Student: One residue stands out on this target: a tryptophan in a loop, its broad aromatic face open to a partner. The protein is a DUF2218 domain-containing protein from Leeia, and the binder is an antibody Fv, chains H and L.
Target sequence: MTIMLQSEAIVQTSEASRLLFKLCKHFARKIDVQFDERQARACFPWGGCHMQATAEDLVFRCQASSEDNLQQLQTVLQAHLELLTRKVPLTCCWSQPLDLS
Starting design: VH: EVQLVESGGGLVQPGGSLRLSCAASGFKLKFWTMHWVRQAPGKGLEWVARIKAYDGNTRYADSVKGRFTISADTSKNTAYLQMNSLRAEDTAVYYCAKDPYSLMPLGLGVWGQGTLVTVSS VL: DIQMTQSPSSLSASVGDRVTITCRASQDITKDDYIDLAWYQQKPGKAPKLLIYWDNTLQSGVPSRFSGSGSGTDFTLTISSLQPEDFATYYCQQFYSYPFTFGQGTKVEIK

Folding the sequences together gives this model.
């Protein structure tokens, strides 16, 4: 069974590049993350995440092989974003899972 | 409600064995890291072991390495601590605890009530 | 192993006092300017309760009179105005490297 589910969140912020960098440095302690100031590819135990920073948006695009795994990946990303922005919290609004299969 | 409930404690002779259980509810164990922490009567807290239930990776304190085995049965949503070759100094209340961030060990946010293990001759 | 040393071992204070508890790590536990330290409160017969975690972040539901500070190897838990319900033992724990060691605890008694 080769199910691939995708979900995206667009977080409006003028701090997108800085937040991308901070998130990726944090995750790189535990997982394989390739990143620069504008984009990232992160390999989590539950799936993959591509991240992009523009002048006004931080975009997460997550992929996983099950809804449970996708939900966990979303949970991890949202929790860490909220932690890093705890002074004025930013939250993710995730799109409905899209079956890419 | 996220809850952890330990069981399996009791009185055992030195050299004996016990298996502790940590039943999880309110979350899927398979996505989280689970820890055991113990506290001898009147003493401080001592980290014992952890398992990443999502990949099976384990770590142990030196004081228990080779004698204790942490495991998880994700189908029963339960973590276990198999304790062999027990010694008097293993006497403690044993807590299971959950790291709230799954991937990163940032602190132990949810604890069970503890189960007492007494090792005496 | 990273040793965590708390001081004092115990203290007595009055309601309304400012209380500080220190925790010293045997090595630097800061990673990329973030502090890998947690603080717990434990009341008799109960499991520990997380108060402060990663980089001095206050856990949800914990009163704002609790705060963490410090860097490198020296860290402080502060209770800005001690309340009767704050009578407890407090522990620090590092999660910089395994094994994730605790301090020996500080007992806070209300006069």
């Amino acid at each position: 069974m080769t199910i691939m589910l995708q979900s995206e969140a667009i977080v409006q912020t003028s701090e997108a590049s800085r937040l991308l960098f901070k998130l990726c440095k944090h995750f790189a302690r535990k997982i394989d993350v390739q990143f620069d100031e504008r984009q990232a590819r992160a390999c989590f135990p539950w799936g993959g995440c591509h991240m992009q920073a523009t002048a006004e948006d931080l975009v997460f695009r997550c992929q996983a092989s099950s809804e449970d795994n996708l939900q966990q990946l979303q949970t991890v990303l949202q929790a860490h974003l909220e932690l890093l922005t705890r002074k004025v919290p930013l939250t993710c609004c995730w799109s409905q899972p899209l079956d890419l299969s | 409600e996220v809850q952890l409930v330990e069981s399996g404690g009791g009185l055992v002779q030195p050299g004996g064995s016990l298996r502790l259980s940590c039943a999880a509810s309110g979350f899927k164990l398979k996505f989280w890291t689970m820890h055991w922490v113990r506290q001898a009567p009147g003493k401080g807290l001592e980290w014992v072991a952890r398992i990443k239930a999502y990949d099976g990776n384990t770590r142990y304190a030196d004081s228990v390495k080779g004698r204790f085995t942490i495991s998880a049965d994700t189908s029963k949503n339960t973590a276990y601590l198999q304790m062999n070759s027990l010694r008097a100094e293993d006497t403690a209340v044993y807590y299971c605890a959950k790291d709230p961030y799954s991937l990163m060990p940032l602190g132990l946010g949810v604890w069970g009530q503890g189960t007492l293990v007494t090792v005496s001759s | 192993d990273i040793q965590m040393t708390q001081s004092p071992s115990s203290l007595s204070a009055s309601v309304g006092d400012r209380v500080t508890i220190t925790c010293r790590a045997s090595q630097d536990i800061t990673k990329d300017d973030y502090i890998d330290l947690a603080w717990y409160q434990q009341k008799p017969g109960k499991a520990p309760k997380l108060l402060i975690y990663w980089d001095n972040t206050l856990q949800s539901g914990v009163p704002s009179r609790f705060s963490g500070s410090g860097s490198g190897t020296d860290f402080t838990l502060t209770i800005s105005s001690l309340q009767p319900e704050d009578f407890a033992t407090y522990y620090c724990q590092q999660f910089y490297s395994y094994p994730f060691t605790f301090g020996q605890g500080t007992k806070v008694e209300i006069k």
What surrounds that tryptophan, and what does the starting design do there?

Tutor: It is W46, beside P45. Nearby run two helical stretches: one carries K22, K25, H26, F27, R29 and K30, the other D68, Q72, A79, H80, L83 and L84, with R86 in the loop beyond. Residues without a prefix belong to the target; H: and L: mark the binder, numbered sequentially along each chain. At the start, H:F31, H:Y54, H:S102 and H:L103 all contact W46, while L:D36 and L:D55 form salt bridges with R29 and R86. Everything here, structures and effects alike, is computed; nobody has measured binding, so whether any design really binds is unknown.

Student: Step 1 is H:Y54->W + H:M104->S. H:Y54 packs against P45 and W46; H:M104 lies against H26, R29, K30 and H80. Summarise the binding consequence for the target.

Tutor: Enhanced binding, by prediction, and the variant becomes the reference. H:W54 keeps both of its neighbours, and H:S104 swaps methionine's packing for H-bonds to H26 and H80. A small polar group probably suits those histidines, though the step doesn't separate the two mutations. A salt bridge from H:K30 to D68 disappears.

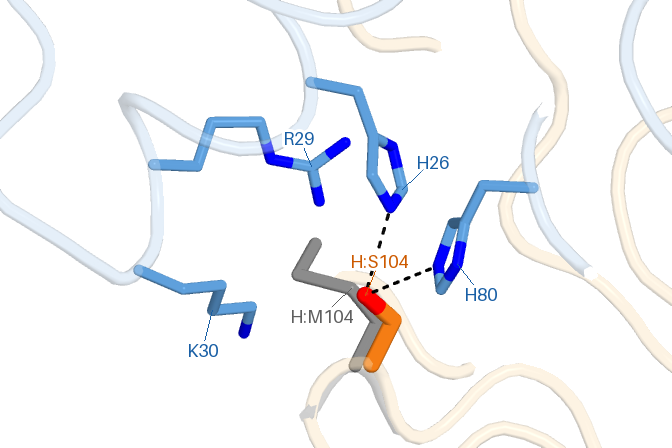
H:M104->S beside H26, R29, K30 and H80, with the old side chain gray, the new one orange and the target's residues blue. These views use one predicted model apiece and draw its polar contacts as dashes; some don't hold up in repeat predictions, and the text doesn't count them.

Student: Step 2 is H:S102->Y + H:L103->K. H:S102 H-bonds to Q72, and H:L103 sits among F27, K30, I31, F44 and P45. Any binding benefit?

Tutor: None. It's a predicted liability, and a large one, so the reference stays. The model no longer places the binder reliably, which leaves no new contacts to read. One likely problem is lysine's charge, which fits poorly among greasy residues and close to K30.

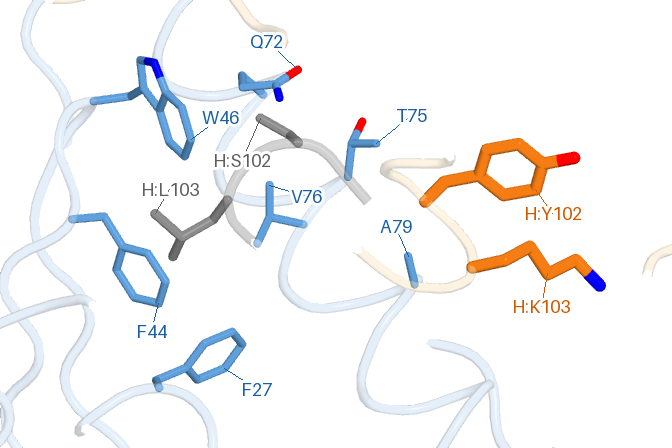
H:L103->K and H:S102->Y laid onto the earlier design's pose, near F27, F44, W46 and Q72.

Student: Step 3 is H:S102->D + L:K31->R. H:S102 still H-bonds to Q72. L:K31 packs against R29, although both are positively charged. How's binding affected?

Tutor: Negatively, and by a wide margin in the predictions; the reference is unchanged. Again there is no dependable placement, so the contacts can't explain the drop. Arginine does keep the positive charge next to R29, so that mismatch is probably not relieved.

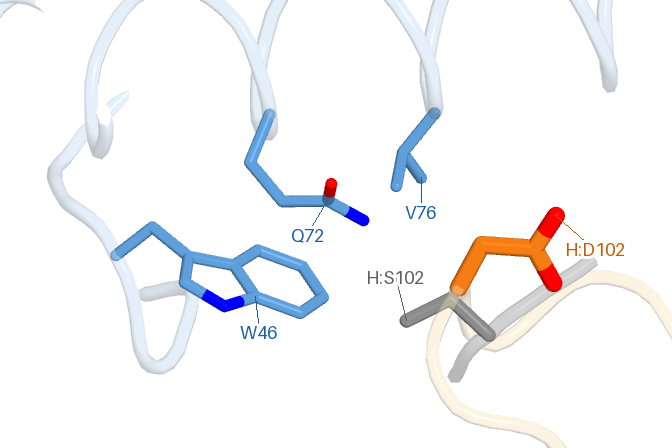
H:S102->D near W46, Q72 and V76.

Student: Step 4 is H:Y101->L + L:D32->N. H:Y101 packs on A79, H80 and L83; L:D32 forms a salt bridge with K25. Tell me what this does to affinity for the target.

Tutor: Lowers it, according to the predictions, plainly but not drastically. The reference holds. H:L101 still touches A79 and H80 but loses L83. L:N32 H-bonds to the backbone of K25 and packs on R29, but the salt bridge is gone. Losing that negative charge beside a lysine is a plausible cause, though H:Y101->L may contribute.

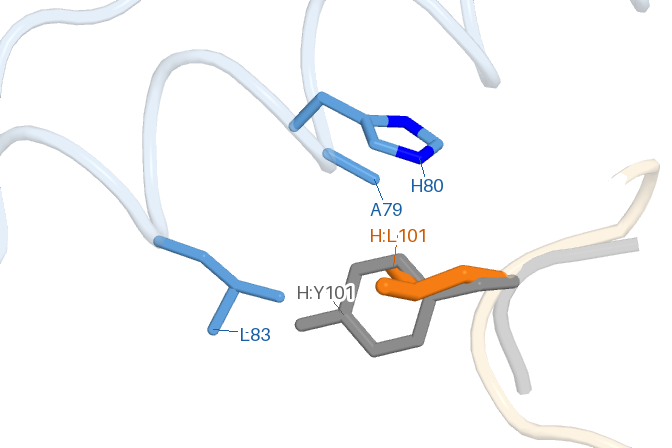
H:Y101->L near A79, H80 and L83.

Student: Step 5 changes four positions: H:F31->R + H:S102->E + L:Y34->D + L:D36->L. H:F31 packs on W46, D68, N69 and Q72, and its backbone H-bonds to Q72. H:S102 H-bonds to Q72, L:Y34 packs on L84 and H-bonds to K22, and L:D36 bridges to R29. Is the variant predicted to strengthen or weaken binding?

Tutor: Predicted to weaken it, severely, so the reference remains. The modelled interface can't be trusted enough to list new contacts. L:D36->L removes R29's acidic partner, which probably hurts, but four simultaneous mutations can't be ranked.

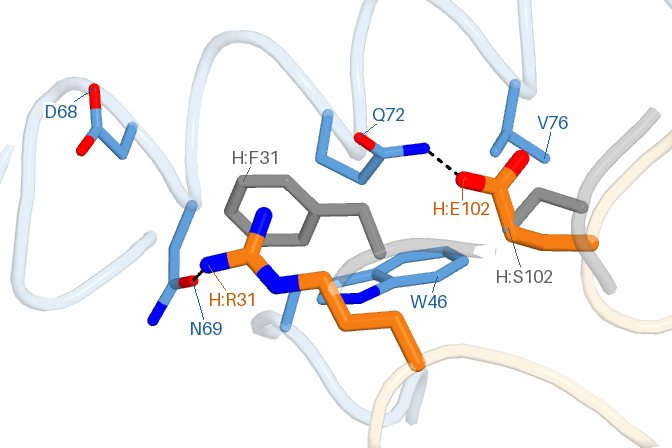
H:F31->R and H:S102->E near W46, D68, N69 and Q72.

Student: Step 6 is H:L106->S + L:D32->Q. H:L106 packs on H26, and L:D32 has its salt bridge with K25. I only have budget for variants that improve binding. Does this one qualify?

Tutor: It doesn't; predicted binding goes down sharply, and the reference stands. No stable arrangement emerges from the model. Glutamine is polar but uncharged, so it can't replace the aspartate's salt bridge. The loss of leucine's greasy surface could matter too.

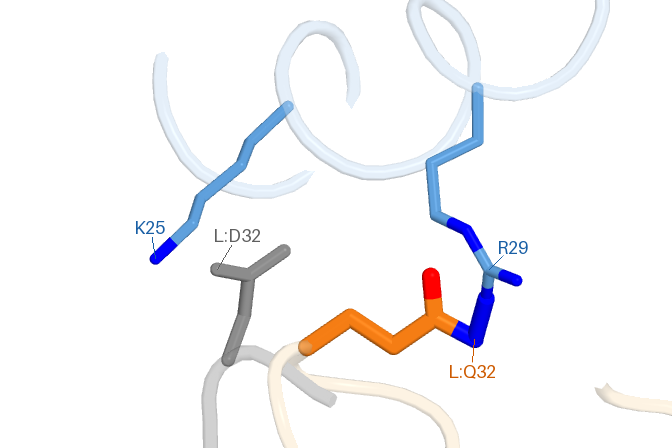
L:D32->Q near K25 and R29.

Student: Step 7 is L:K31->Y + L:T57->N. L:K31 is the lysine lying against R29; L:T57 packs on L83 and R86 and H-bonds to R86. Summarise the binding consequence.

Tutor: Enhanced binding is predicted, a plain gain, and this variant is the new reference. L:Y31 packs on K25 and R29 and H-bonds to the backbone of K25. L:N57 keeps its H-bond to R86 but drops L83. L:D32 now bridges to K22, and the H:K30 bridge to D68 returns. Replacing a like charge with an aromatic ring probably helps, though L:T57->N came along with it.

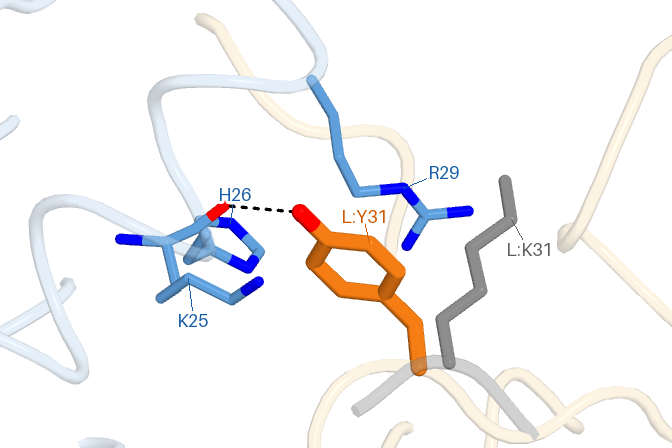
L:K31->Y near K25, H26 and R29.

Student: Step 8 is H:P105->R + L:Y96->T. H:P105 makes only slight contact with K30, while L:Y96 H-bonds to R29 through its backbone. Any binding benefit?

Tutor: No, a large predicted loss; the reference is kept. H:R105 packs on K30 but adds a positive charge close to R29, a likely source of repulsion. L:T96 has no lasting target contact, and H:L103 loses F27 and P45. The two mutations' shares can't be told apart.

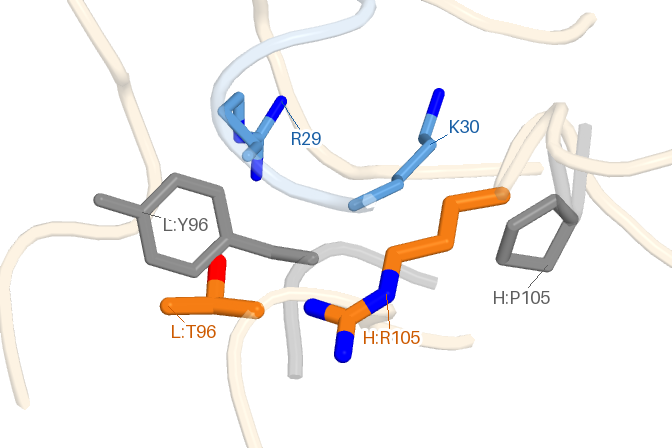
H:P105->R and L:Y96->T near R29 and K30.

Student: Step 9 is H:S104->M + L:Y31->V. H:S104 H-bonds to H26 and H80; L:Y31 packs on K25 and R29 and H-bonds to the backbone of K25. How's binding affected?

Tutor: Negatively, with a large predicted drop. The reference doesn't move. H:M104 packs on H26, R29 and K30 but gives up both H-bonds. L:V31 reaches only R29, and L:D32 loses K22. Valine is smaller and has no polar group to H-bond with, so both sites probably lose something.

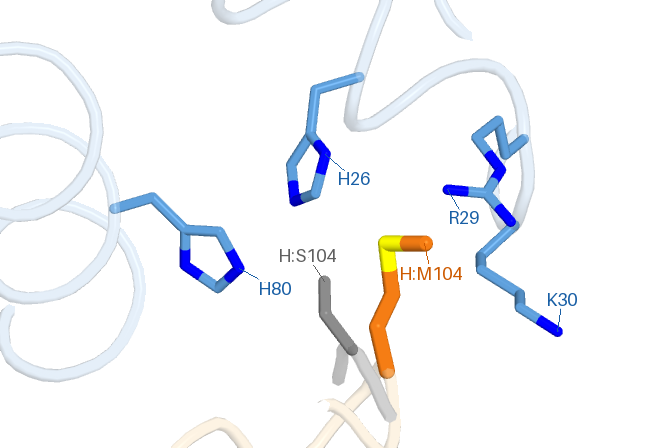
H:S104->M near H26, R29, K30 and H80.

Student: Step 10 is H:W54->Y + L:Y31->R. H:W54 packs on P45 and W46, and L:Y31 has the K25 and R29 contacts you've described. Tell me what this does to affinity.

Tutor: Lowers it, by a large predicted amount, leaving the reference in place. H:Y54 still packs on P45 and W46, so its contacts show no reason for the fall. L:R31 packs on R29 with a matching positive charge and loses K25, while L:D32 loses its bridge to K22. Charge repulsion at L:31 is the likelier explanation, without being isolated.

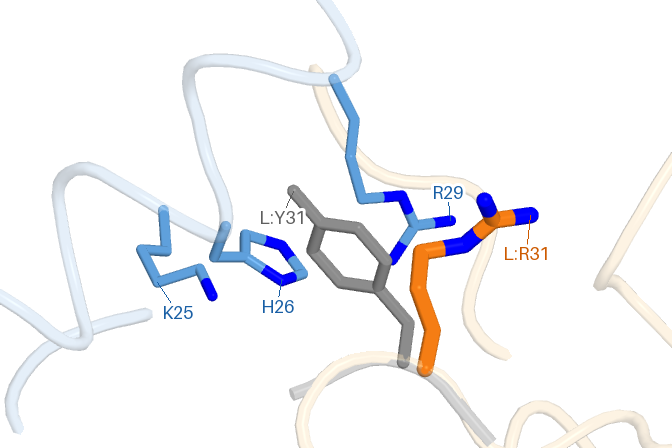
L:Y31->R near K25, H26 and R29.

Student: Step 11 is H:F31->K + H:S102->G + H:L103->Q + H:P105->I. H:F31 packs on W46, D68 and Q72, H:S102 H-bonds to Q72, H:L103 fills the space between F27, K30, I31, F44, P45 and W46, and H:P105 only grazes K30. Does this strengthen or weaken predicted binding?

Tutor: It weakens it greatly, and the reference carries on. With no credible pose, there are no new contacts to compare. Glycine has no side chain with which to H-bond to Q72, and glutamine puts a polar group where leucine was greasy. Either could contribute; the step can't say how much.

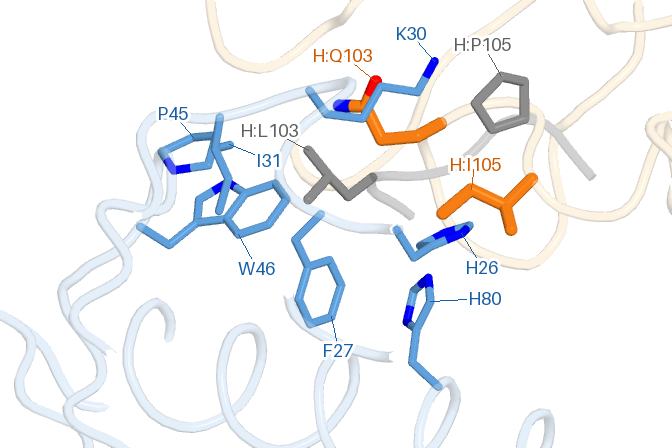
H:L103->Q and H:P105->I laid onto the earlier design's pose, near F27, K30, P45 and W46.

Student: Step 12 is H:Y101->H + H:L106->I + L:Y34->L + L:Y53->D. H:Y101 packs on A79, H80 and L83, H:L106 makes light contact with H26 and L83, L:Y34 packs on K22 and L84, and L:Y53 packs on L83. Does it qualify for my budget?

Tutor: It doesn't; predicted binding falls a long way, and the reference stays put. The binder's position comes out uncertain, so the new contacts are unknown. Putting a charged aspartate where L:Y53 met the greasy L83 is one probable fault among four mutations.

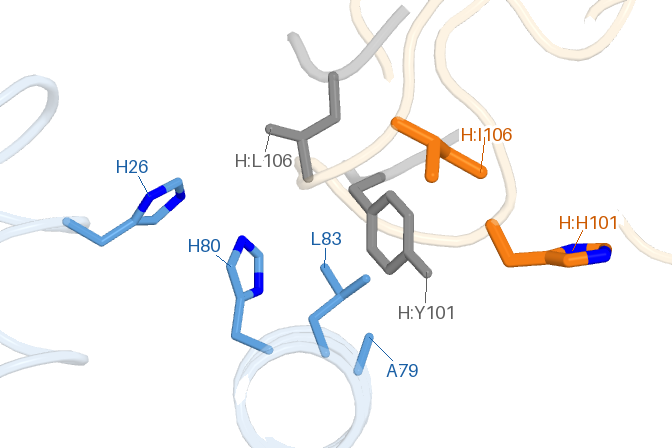
H:Y101->H and H:L106->I laid onto the earlier design's pose, near H26, A79, H80 and L83.

Student: Step 13 is H:K52->R + H:A53->G + H:P105->D + L:T30->I. Only H:P105 is near the target, brushing K30; the other three have no steady contact. Summarise the binding consequence.

Tutor: Enhanced binding is the prediction, a plain improvement, and this becomes the reference. H:D105 forms a salt bridge with K30, and the other three new residues still lack steady contact. H:K30 loses D68 again. An acid facing a lysine is the most visible reason for the gain, but the other mutations could act indirectly.

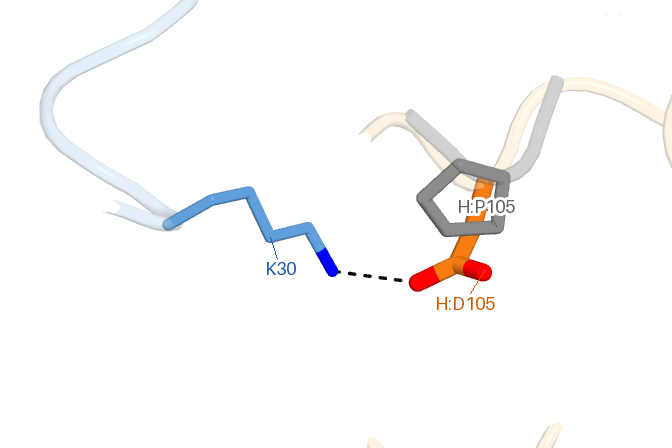
H:P105->D near K30.

Student: Step 14 is H:Y101->H + H:L103->I. H:Y101 packs on A79, H80 and L83, and H:L103 on F27, K30, I31, F44 and P45. Any binding benefit?

Tutor: No benefit, no harm: predicted binding is about the same, so the reference is retained. H:H101 keeps only L83. H:I103 holds F27, I31 and P45 and touches W46, but not K30 or F44. Isoleucine is as greasy as leucine and similar in size, which may be why the pocket tolerates it.

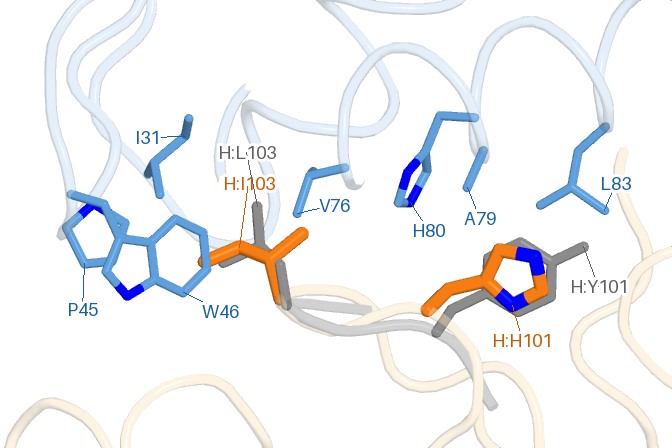
H:L103->I and H:Y101->H near P45, W46, A79, H80 and L83.

Student: Step 15 is H:S104->M + L:Y34->E + L:N57->R + L:Y96->L. H:S104 H-bonds to H26 and H80, L:Y34 packs on K22 and L84, L:N57 packs on and H-bonds to R86, and L:Y96 uses its backbone to H-bond to R29. How's binding affected?

Tutor: Negatively, with a large predicted loss; the reference is unchanged. H:M104 packs on H26, H80 and L83 without the H-bonds. L:E34 gains salt bridges with K22 and R86, and L:L96 keeps its backbone H-bond. L:R57 contacts L83 but sets a positive charge against R86, a likely cost. New contacts alone, then, don't guarantee a better prediction.

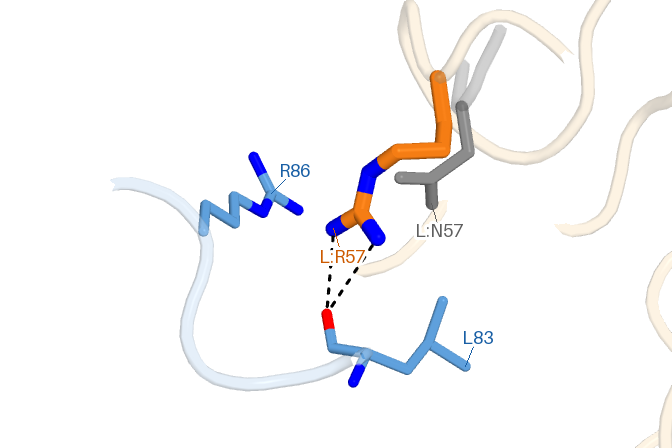
L:N57->R near L83 and R86.

Student: Step 16 is H:F31->H + L:D32->S + L:W54->M + L:D55->E. H:F31 packs on W46, D68 and Q72, L:D32 bridges to K22, L:W54 packs on H26, L83 and L84, and L:D55 bridges to R86. What does this do to affinity?

Tutor: Lowers it, a plain predicted loss, and the reference stays. H:H31 keeps its packing and adds H-bonds to W46 and D68. The light chain loses more: L:S32 barely meets K25, L:M54 keeps only L83, and L:E55 has no steady contact. Losing two acid partners probably outweighs the gains at H:31.

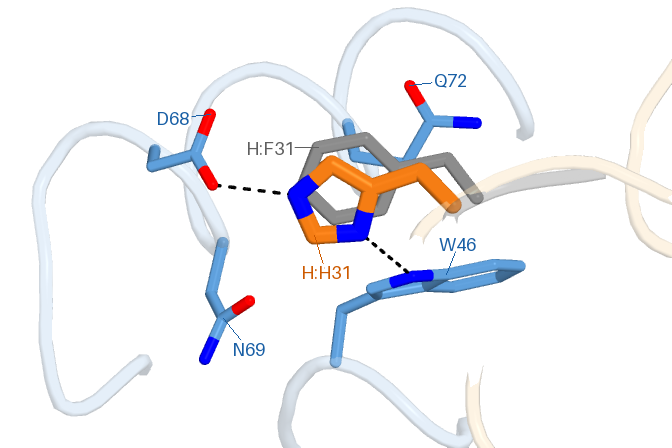
H:F31->H near W46, D68, N69 and Q72.

Student: Which design is best overall?

Tutor: The one from step 13, with a large predicted improvement over the start and a confidently modelled interface.
Final design: VH: EVQLVESGGGLVQPGGSLRLSCAASGFKLKFWTMHWVRQAPGKGLEWVARIRGWDGNTRYADSVKGRFTISADTSKNTAYLQMNSLRAEDTAVYYCAKDPYSLSDLGLGVWGQGTLVTVSS VL: DIQMTQSPSSLSASVGDRVTITCRASQDIIYDDYIDLAWYQQKPGKAPKLLIYWDNNLQSGVPSRFSGSGSGTDFTLTISSLQPEDFATYYCQQFYSYPFTFGQGTKVEIK

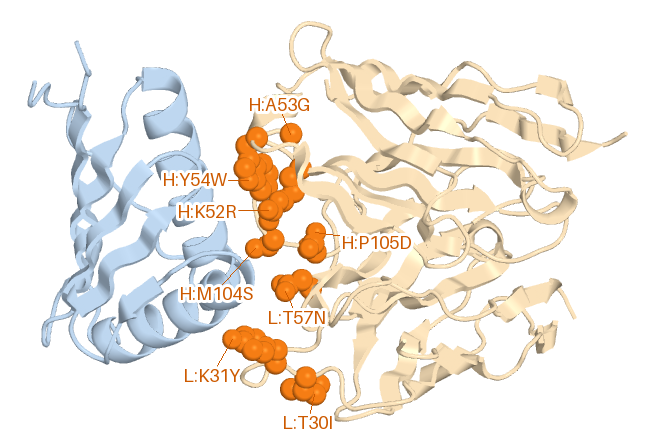
The whole final complex, with the target pale blue, the binder pale orange and the side chains that differ from the start as orange spheres.

Student: So what does this target want from a binder?

Tutor: The predictions favor three things. First, greasy and aromatic side chains around W46: H:F31, H:W54 and H:L103. At H:103, isoleucine appears tolerable, while lysine and glutamine appear only in steps with large losses. At H:31, so do arginine and lysine; histidine keeps the contacts, but its effect isn't isolated.

Second, acids facing the target's many positive charges: L:D32 for K22, L:D36 for R29, L:D55 for R86 and H:D105 for K30. Asparagine, glutamine and serine at L:32 all come with losses. Avoid adding positive charge near R29 or R86, as arginine does at L:31, H:105 and L:57. D68 is the exception: it is acidic, and H:K28 pairs with it.

Third, modest polar groups in tight spots. H:S102 H-bonds to Q72, and tyrosine, aspartate, glutamate and glycine there all accompany large losses. H:S104 serves H26 and H80 better than methionine seems to. On the light chain, L:Y31, L:Y34 and L:W54 supply aromatic surface, and their tested replacements all sit in losing steps. H:Y101 is less certain, since histidine there accompanies one large loss and one flat result. Most steps combine mutations, so treat these as preferences, not rules.